# Shaping a nanobody against a DUF192 domain-containing protein

The surface that this nanobody covered on its target, a DUF192 domain-containing protein, comprised a short, arginine-rich helix and neighboring loops bearing leucine and phenylalanine side chains. The structures and all effects on binding described here came from computation, and none was measured.

Target sequence: MAQWRNGNGMLTVSDAREGQGPRAPETPEAPAIPLRIAATYRTRSRGLLGQDGIDGALLITPCGSVHTFGMRFTIDVAYVDRKFNVIAVRTMKPGRLGLPRLRARHVIESEAGAMESWGLRPGTRVSIVQEETDRVR

Starting nanobody sequence: EVQLVESGGGLVQAGGSLRLFCAASGFTISDYLMAWLRQAPGKRREWVALIYDDDETEYADSVKDRFTISRDNAKNTVSLQMNSLKPEDTAIYFCARFDPYGPTLWGQGTQVTVSS

Here is the predicted structure of the unmutated complex.
């Protein structure tokens, strides 16, 4: 499977009823949420440490467990399976250890309350587009 | 086989000092986020100190400036120097290895009792 790299991207939250009906009415796409991507052990283990908040979300991948030790703000944590379906969402205060989730392959973190405003909940599907590295030969 | 074994706990009077050790086998301790946590009777397990793979450290507010986490790569150990101990520091202290994708590895714990 293609490996994620540290960097930036965009997150979109899809309706759990994606693809329902032959043609849905034209509606604006859900807003693209700014996304940071942590894909190395060093960045994955640090998460949002040392920060006072985040614009958008952080993707931690691969990841199945979360701690908030040393964090300065409360976060929402979404556990996501390999097909990008949201398995669970939890709000975590600083100084906590979350239980690992064996089906999770990715974790998405945000400021507390942000996932509710995005409609990101168990059963929704997310889409991620990572910014490509410019390589010219 | 991976293991963490804590040692160095005991009884100490308030104001005293104690040094805990965590010996790792089956993996290289400097490649991981390592932590000390503690659990007092009737309370949930709480974090005490972290040391990252690049030796950056973090401390819970309740122990900051009194406790120091460190790593000895030659002995494959993590230590916790505890100074100015208070009765509130009485707990079972656990060493842990965190892995964002895999399960957390725990030691069996070592008891620290601080008498007034």
């Amino acid at each position: 499977m293609a490996q994620w790299r540290n960097g930036n991207g965009m997150l979109t939250v899809s309706d759990a009823r994606e693809g329902q009906g032959p043609r849905a009415p034209e509606t604006p796409e859900a807003p693209a949420i700014p996304l940071r991507i942590a894909a190395t052990y060093r960045t994955r283990s640090r998460g949002l440490l040392g920060q006072d908040g985040i614009d958008g979300a952080l993707l931690i991948t691969p990841c199945g467990s979360v701690h908030t030790f040393g964090m300065r703000f409360t976060i929402d944590v979404a556990y996501v399976d390999r097909k990008f379906n949201v398995i669970a969402v939890r709000t975590m205060k600083p100084g906590r250890l979350g239980l690992p989730r064996l089906r999770a392959r990715h974790v998405i973190e945000s400021e507390a309350g942000a996932m509710e405003s995005w409609g990101l909940r168990p059963g929704t599907r997310v889409s991620i587009v990572q910014e490509e590295t410019d390589r010219v030969r | 086989e991976v293991q963490l074994v804590e040692s160095g706990g005991g009884l100490v009077q308030a104001g005293g000092s104690l040094r805990l050790f965590c010996a790792a086998s089956g993996f290289t301790i400097s490649d991981y986020l390592m932590a000390w946590l503690r659990q007092a009777p009737g309370k949930r397990r709480e974090w005490v100190a972290l040391i990252y793979d690049d030796d950056e450290t973090e401390y819970a507010d309740s122990v900051k400036d009194r406790f120091t986490i460190s790593r000895d790569n030659a002995k494959n150990t993590v230590s916790l120097q505890m100074n100015s101990l208070k009765p509130e520091d009485t707990a079972i202290y656990f060493c842990a290895r965190f892995d964002p994708y895999g399960p957390t590895l725990w030691g069996q714990g070592t008891q620290v009792t601080v008498s007034s």

Residues are numbered sequentially along each chain, without an antibody numbering scheme. At the start, the nanobody's CDR1 met target Tyr41, CDR2 faced target Arg42, Arg46 and Leu49, and CDR3 reached from the helix to the stretch around target Ser65. Framework residues covered target Phe69. Each variant was made from the working design, the best sequence up to that point, and compared with it.

## The helix and its flanking loops

The first variant, Tyr32Phe + Tyr52Lys, changed a CDR1 tyrosine that rested on target Tyr41 and a CDR2 tyrosine that lay against target Ser45, Arg46 and Leu49. It ranked far lower, and no reliable binding arrangement emerged. A lysine beside target Arg46 might have been repelled, although the loss of the Tyr32 hydroxyl could also have mattered.

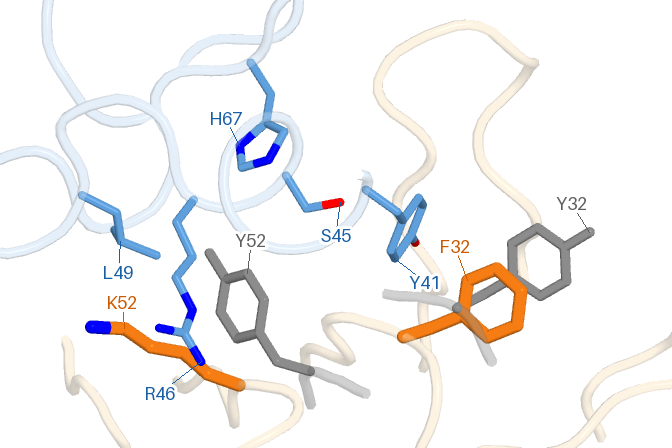
Tyr32Phe + Tyr52Lys near target Tyr41, Ser45, Arg46 and Leu49, with old side chains in gray, new ones in orange and target residues in blue. Throughout, dashed lines are the polar contacts of just the one model drawn; only those that persist from model to model count as bonds in the text.

Asp54Gln removed a CDR2 carboxylate that formed a salt bridge with target Arg46. Predicted binding was essentially unchanged, and the working design kept its aspartate. The glutamine leaned against target Arg42 instead. Nanobody Asp53 and Glu56 also paired with Arg46, which may have made this bridge expendable.

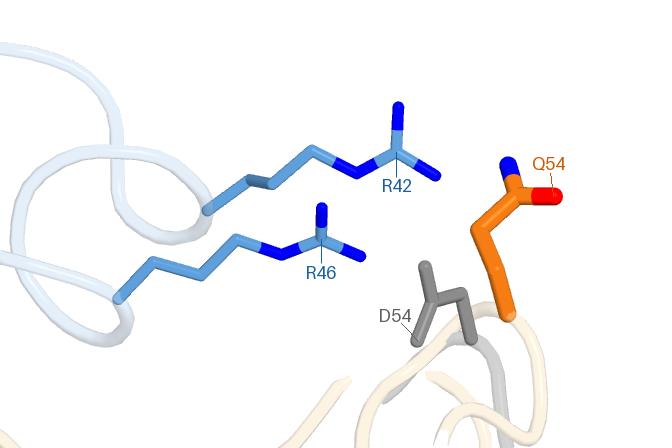
Asp54Gln beside target Arg42 and Arg46.

Asp99Asn + Tyr101Phe altered CDR3, where Asp99 only grazed target Tyr41 and Ser65, while Tyr101 contacted target Pro62, Cys63 and Arg105 and hydrogen-bonded to that arginine. The calculation strongly disfavored the pair and could not place the nanobody with confidence. Both mutations preserved shape, which pointed to the lost charge, the lost hydroxyl or both.

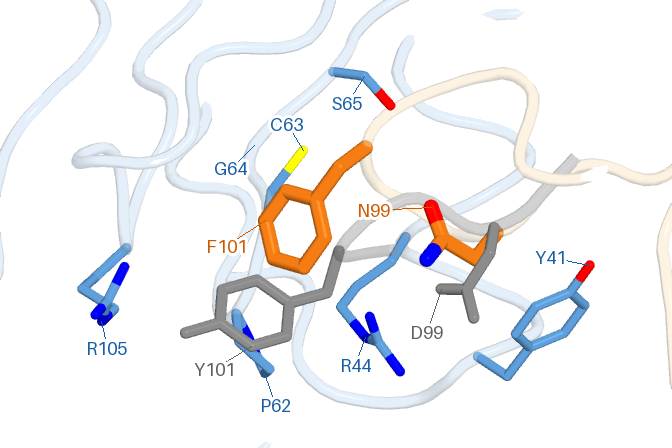
Asp99Asn + Tyr101Phe, laid onto the earlier design's pose, near target Tyr41, Pro62, Cys63, Ser65 and Arg105.

Tyr32Val shortened the side chain resting on target Tyr41. Predicted binding was weaker. Valine still reached Tyr41, but probably covered it less well than an aromatic ring, and a backbone hydrogen bond between nanobody Pro100 and target Ser65 disappeared.

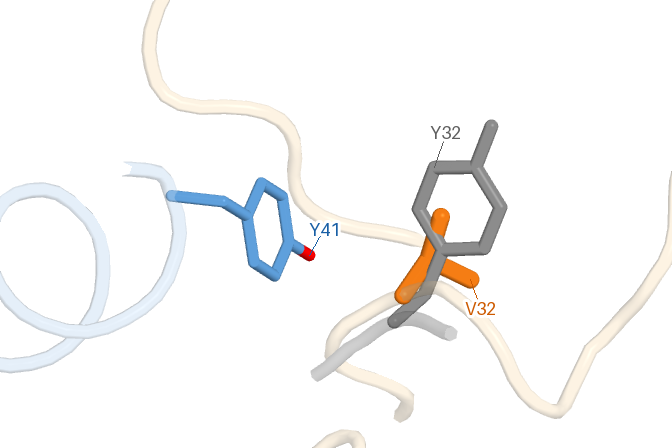
Tyr32Val beside target Tyr41.

Asp31Thr + Tyr52Trp replaced a CDR1 residue that skimmed target Tyr41 and enlarged the ring against target Ser45, Arg46 and Leu49. The predicted effect was strongly negative, with no dependable model of the complex. Tryptophan may have been too bulky beside the helix, though it was not tested alone.

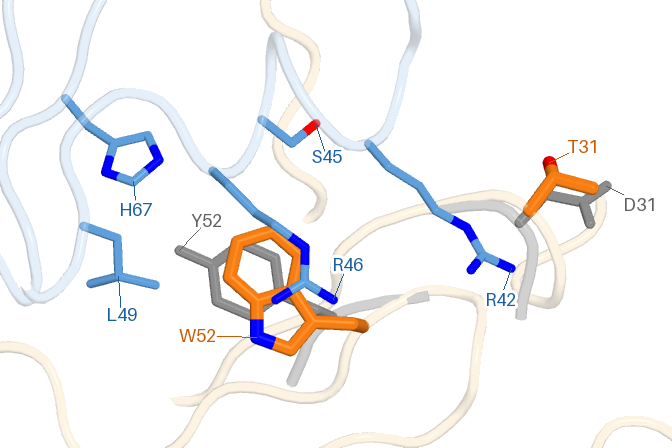
Asp31Thr + Tyr52Trp near target Arg42, Ser45, Arg46 and Leu49.

Glu58Met + Tyr101Phe changed the CDR2 glutamate lying on target Leu49 and removed the hydroxyl from the ring bonded to target Arg105. This variant was expected to be a weaker binder. Methionine touched target Leu49 and Gly70, and phenylalanine kept the tyrosine's packing without its hydrogen bond. That loss, along with a broken salt bridge between nanobody Asp53 and target Arg46, may have outweighed any gain.

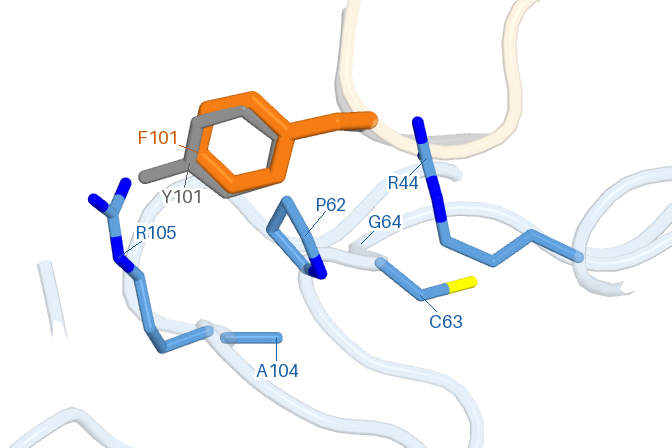
Tyr101Phe near target Pro62, Cys63 and Arg105.

Tyr52Trp + Glu58Asp changed both CDR2 residues that touched target Leu49. It ranked much lower, and its docking was uncertain. Tryptophan had now fared badly with different partners, strengthening the suspicion of crowding at position 52.

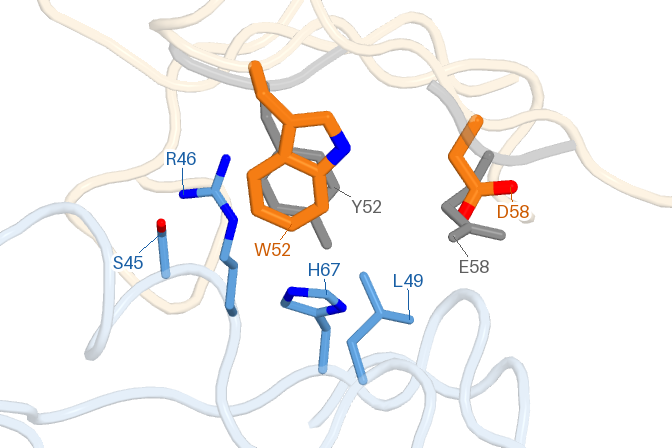
Tyr52Trp + Glu58Asp near target Ser45, Arg46 and Leu49.

Tyr52Glu + Pro100Leu put an acid in place of the tyrosine beside target Arg46 and replaced a CDR3 proline. That proline nestled against target Tyr41, Arg44 and Ser45, and its backbone hydrogen-bonded to target Gly64 and Ser65. Predicted binding was far weaker, with no trustworthy geometry to inspect. Glutamate may have overloaded an already acidic CDR2, or losing proline may have loosened CDR3.

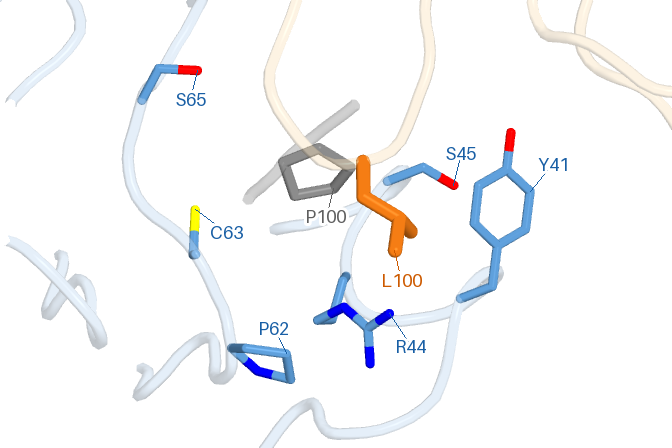
Pro100Leu near target Tyr41, Arg44, Ser45 and Ser65.

Leu33Met lengthened a CDR1 side chain that touched target Ser45, at a position whose backbone hydrogen-bonded to target Tyr41. The calculation disfavored it. The hydrogen bond survived, but methionine contacted target His67 instead of Ser45, and nanobody Asp53 lost its bridge to target Arg46. The longer chain may have disturbed the fit against the helix.

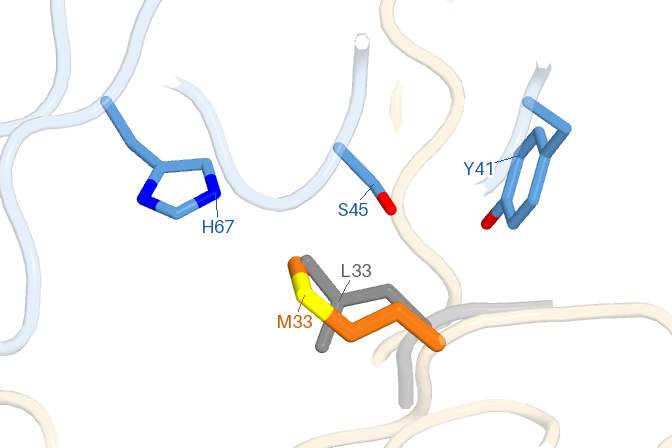
Leu33Met among target Tyr41, Ser45 and His67.

## CDR3 and the region around target His67

Glu58Phe + Tyr101Arg replaced the glutamate on target Leu49 and the tyrosine against target Pro62, Cys63 and Arg105. Predicted binding was stronger, and this became the working design. Phenylalanine gave Leu49 a nonpolar partner. Arginine lay along target Arg44, Ser45, Ile60 and Cys63, hydrogen-bonded to the backbone of target His67 and formed a salt bridge with target Glu109. Nanobody Pro100 gave up its bonds to target Gly64 and Ser65. The arginine's new anchorage plausibly repaid that loss, but the mutations' shares could not be separated.

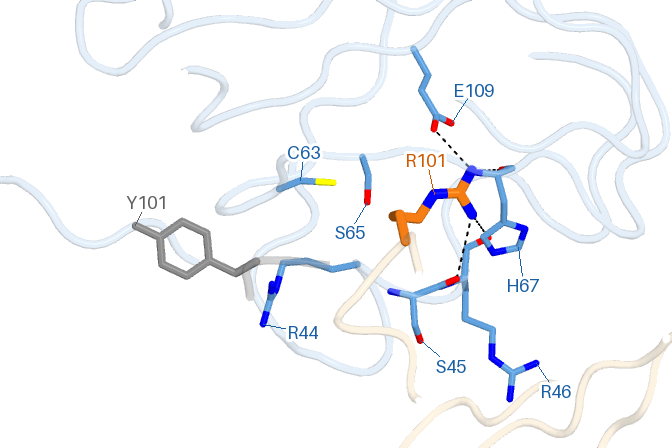
Tyr101Arg near target Arg44, Ser45, His67 and Glu109, with the old binder laid onto the new pose.

Phe98Tyr + Asp99Leu changed the CDR3 ring that lay against target His67 and Phe69, whose backbone bonded to target Tyr41, and the aspartate at the fringe of Tyr41. The predicted effect was strongly negative. Tyrosine hydrogen-bonded to the backbone of target Ser65 but left Phe69, while leucine made only glancing contact. The nanobody shifted, and its Arg101 lost packing against target Arg44, Ser45 and Ile60. The new hydrogen bond may have come at the expense of the surrounding fit.

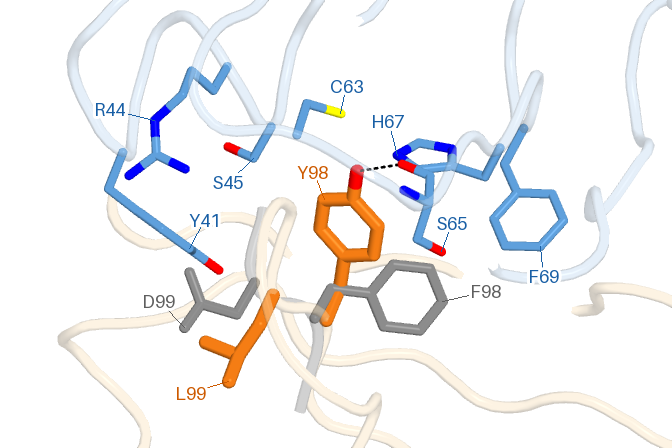
Phe98Tyr + Asp99Leu near target Tyr41, Ser65, His67 and Phe69.

Leu33Ala trimmed the side chain touching target Ser45 to a methyl group. It was favored by the calculation and was carried forward. Alanine kept the backbone hydrogen bond to target Tyr41 and gave up the Ser45 contact. No new contact explained the gain, but together with the methionine result it suggested that space here was tight.

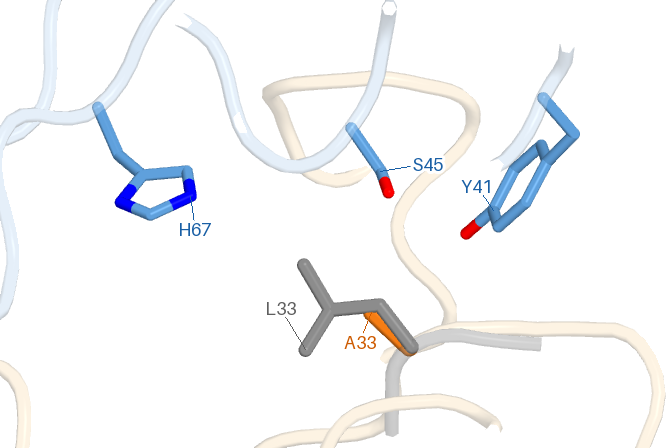
Leu33Ala among target Tyr41, Ser45 and His67.

## The surfaces around target Leu49 and Leu97

Tyr52Leu + Gly102Tyr replaced the tyrosine against target Ser45, Arg46 and Leu49, now also bonded to the Ser45 backbone, and a CDR3 glycine that merely brushed target Ser65 and His67. The variant was expected to be a much stronger binder and became the working design. Leucine let go of Ser45 but retained Arg46 and Leu49, while the new tyrosine spread over target Ser65, Leu97 and Pro100. Covering that largely nonpolar patch probably helped, as might a more compact residue at position 52.

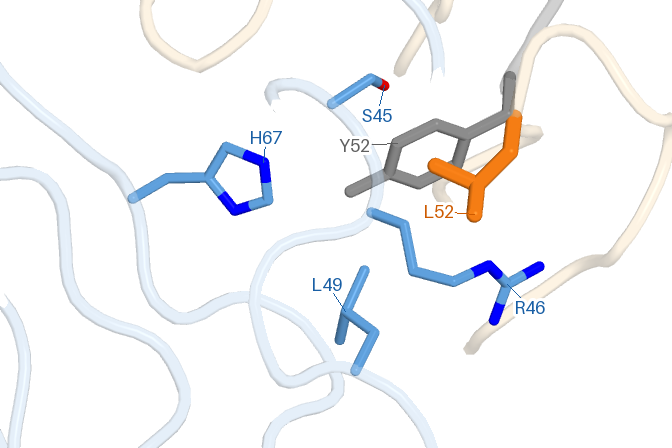
Tyr52Leu near target Ser45, Arg46 and Leu49.

Tyr102Asn exchanged the ring over target Ser65, Leu97 and Pro100 for a small amide. It ranked lower. Asparagine reached only Ser65, supporting the inference that the tyrosine's coverage of Leu97 and Pro100 was valuable.

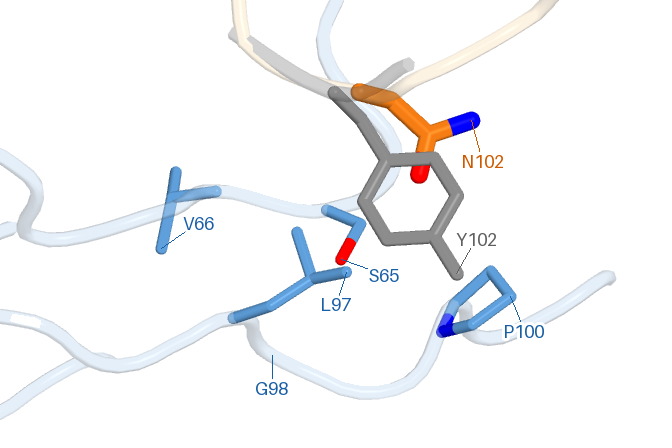
Tyr102Asn near target Ser65, Leu97 and Pro100.

Asp54Gln + Arg101Lys altered the salt-bridge partners of target Arg46 and Glu109, respectively. The predicted effect was neutral, and the working design stood. Glutamine again rested on target Arg42, while lysine preserved the bridge to Glu109 and the bonds to the backbone of target His67. Either long, positive side chain apparently suited position 101.

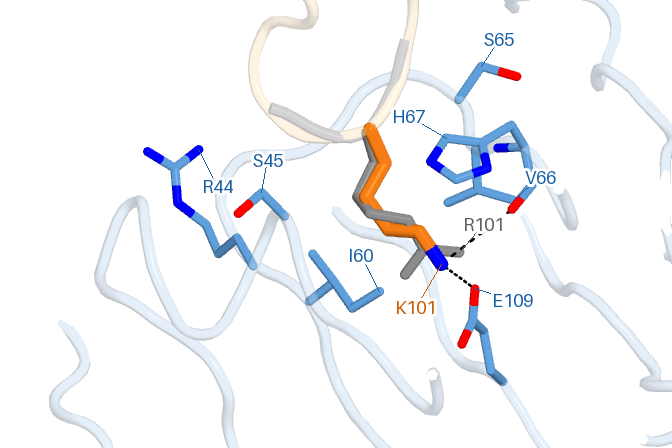
Arg101Lys near target Arg44, Ser45, His67 and Glu109.

Asp54Gly + Tyr102Val removed the acid paired with target Arg46 and the ring over target Ser65, Leu97 and Pro100. Predicted binding was weaker. Glycine scarcely met target Arg42, and valine, like asparagine, contacted only Ser65. Nonpolar character without reach seemed insufficient at position 102, although the glycine may have contributed.

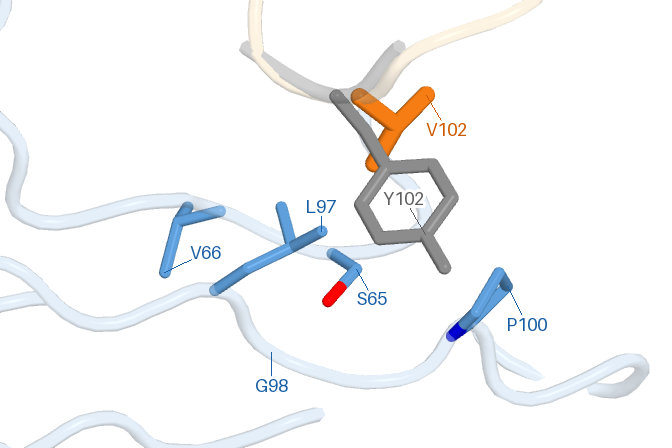
Tyr102Val near target Ser65, Leu97 and Pro100.

Phe58Tyr added a hydroxyl to the ring that now lay on target Leu49 and Gly70. It ranked about level, so phenylalanine stayed. Tyrosine made the same contacts, suggesting that the hydroxyl was tolerated but added little.

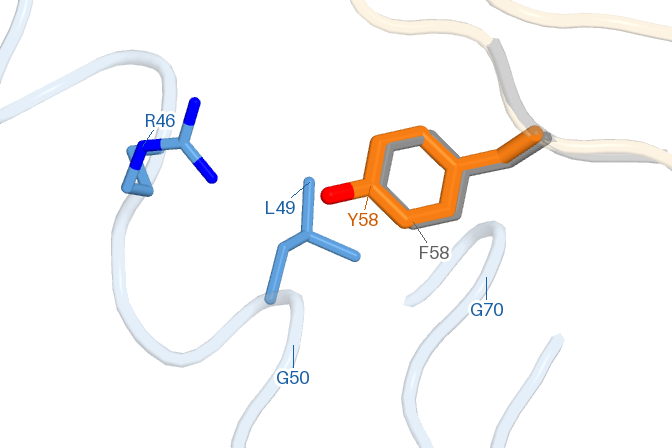
Phe58Tyr beside target Leu49 and Gly70.

Asp31Thr + Asp53Gly changed the residue skimming target Tyr41 and an aspartate that touched Tyr41 and formed a salt bridge with target Arg42. Predicted binding hardly moved, and neither mutation was retained. Threonine remained peripheral, and glycine made no consistent contact. The bridge thus appeared dispensable, and the tolerance of Thr31 pointed further toward tryptophan as the problem in Asp31Thr + Tyr52Trp.

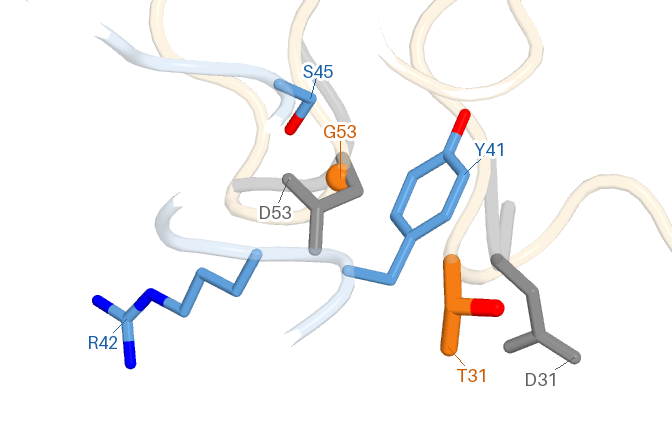
Asp31Thr + Asp53Gly near target Tyr41, Arg42 and Ser45.

## The interface as a whole

The best design carried Leu33Ala + Tyr52Leu + Glu58Phe + Tyr101Arg + Gly102Tyr. It ranked far above the starting nanobody, and its interface was modelled with confidence.

Final nanobody sequence: EVQLVESGGGLVQAGGSLRLFCAASGFTISDYAMAWLRQAPGKRREWVALILDDDETFYADSVKDRFTISRDNAKNTVSLQMNSLKPEDTAIYFCARFDPRYPTLWGQGTQVTVSS

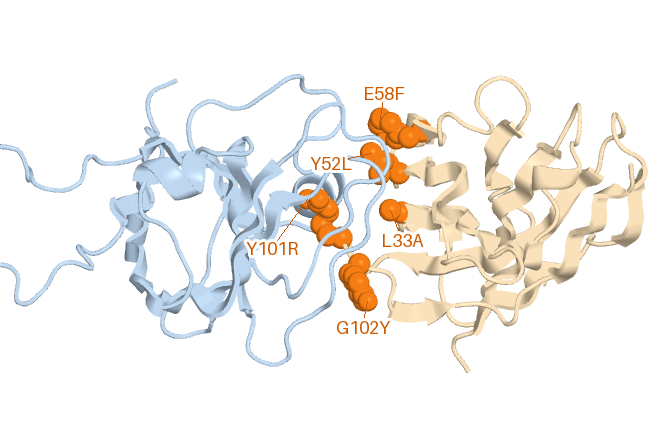
The final complex, with the target in pale blue, the nanobody in pale orange and side chains that differ from the start as orange spheres.

In CDR3, the predictions favored a long, positive side chain at position 101 to reach target Glu109, and tyrosine at 102 to cover target Leu97 and Pro100, where smaller residues fell short. Nanobody Phe98, Asp99 and Pro100 were best left alone, although each was changed only alongside another mutation.

Along the helix, the calculations preferred tyrosine over valine at nanobody position 32, against target Tyr41, and a small residue at 33. Target Leu49 was best served by leucine at 52 and phenylalanine or tyrosine at 58, while framework Leu37 and Trp47, never varied, covered target Phe69. The CDR2 acids complemented target Arg42 and Arg46, but Asp53 or Asp54 could be replaced at little predicted cost. The choices to avoid, by these predictions, were a long side chain at 33, a short one at 102 and, on the evidence of paired mutations, tryptophan or a charged residue at 52.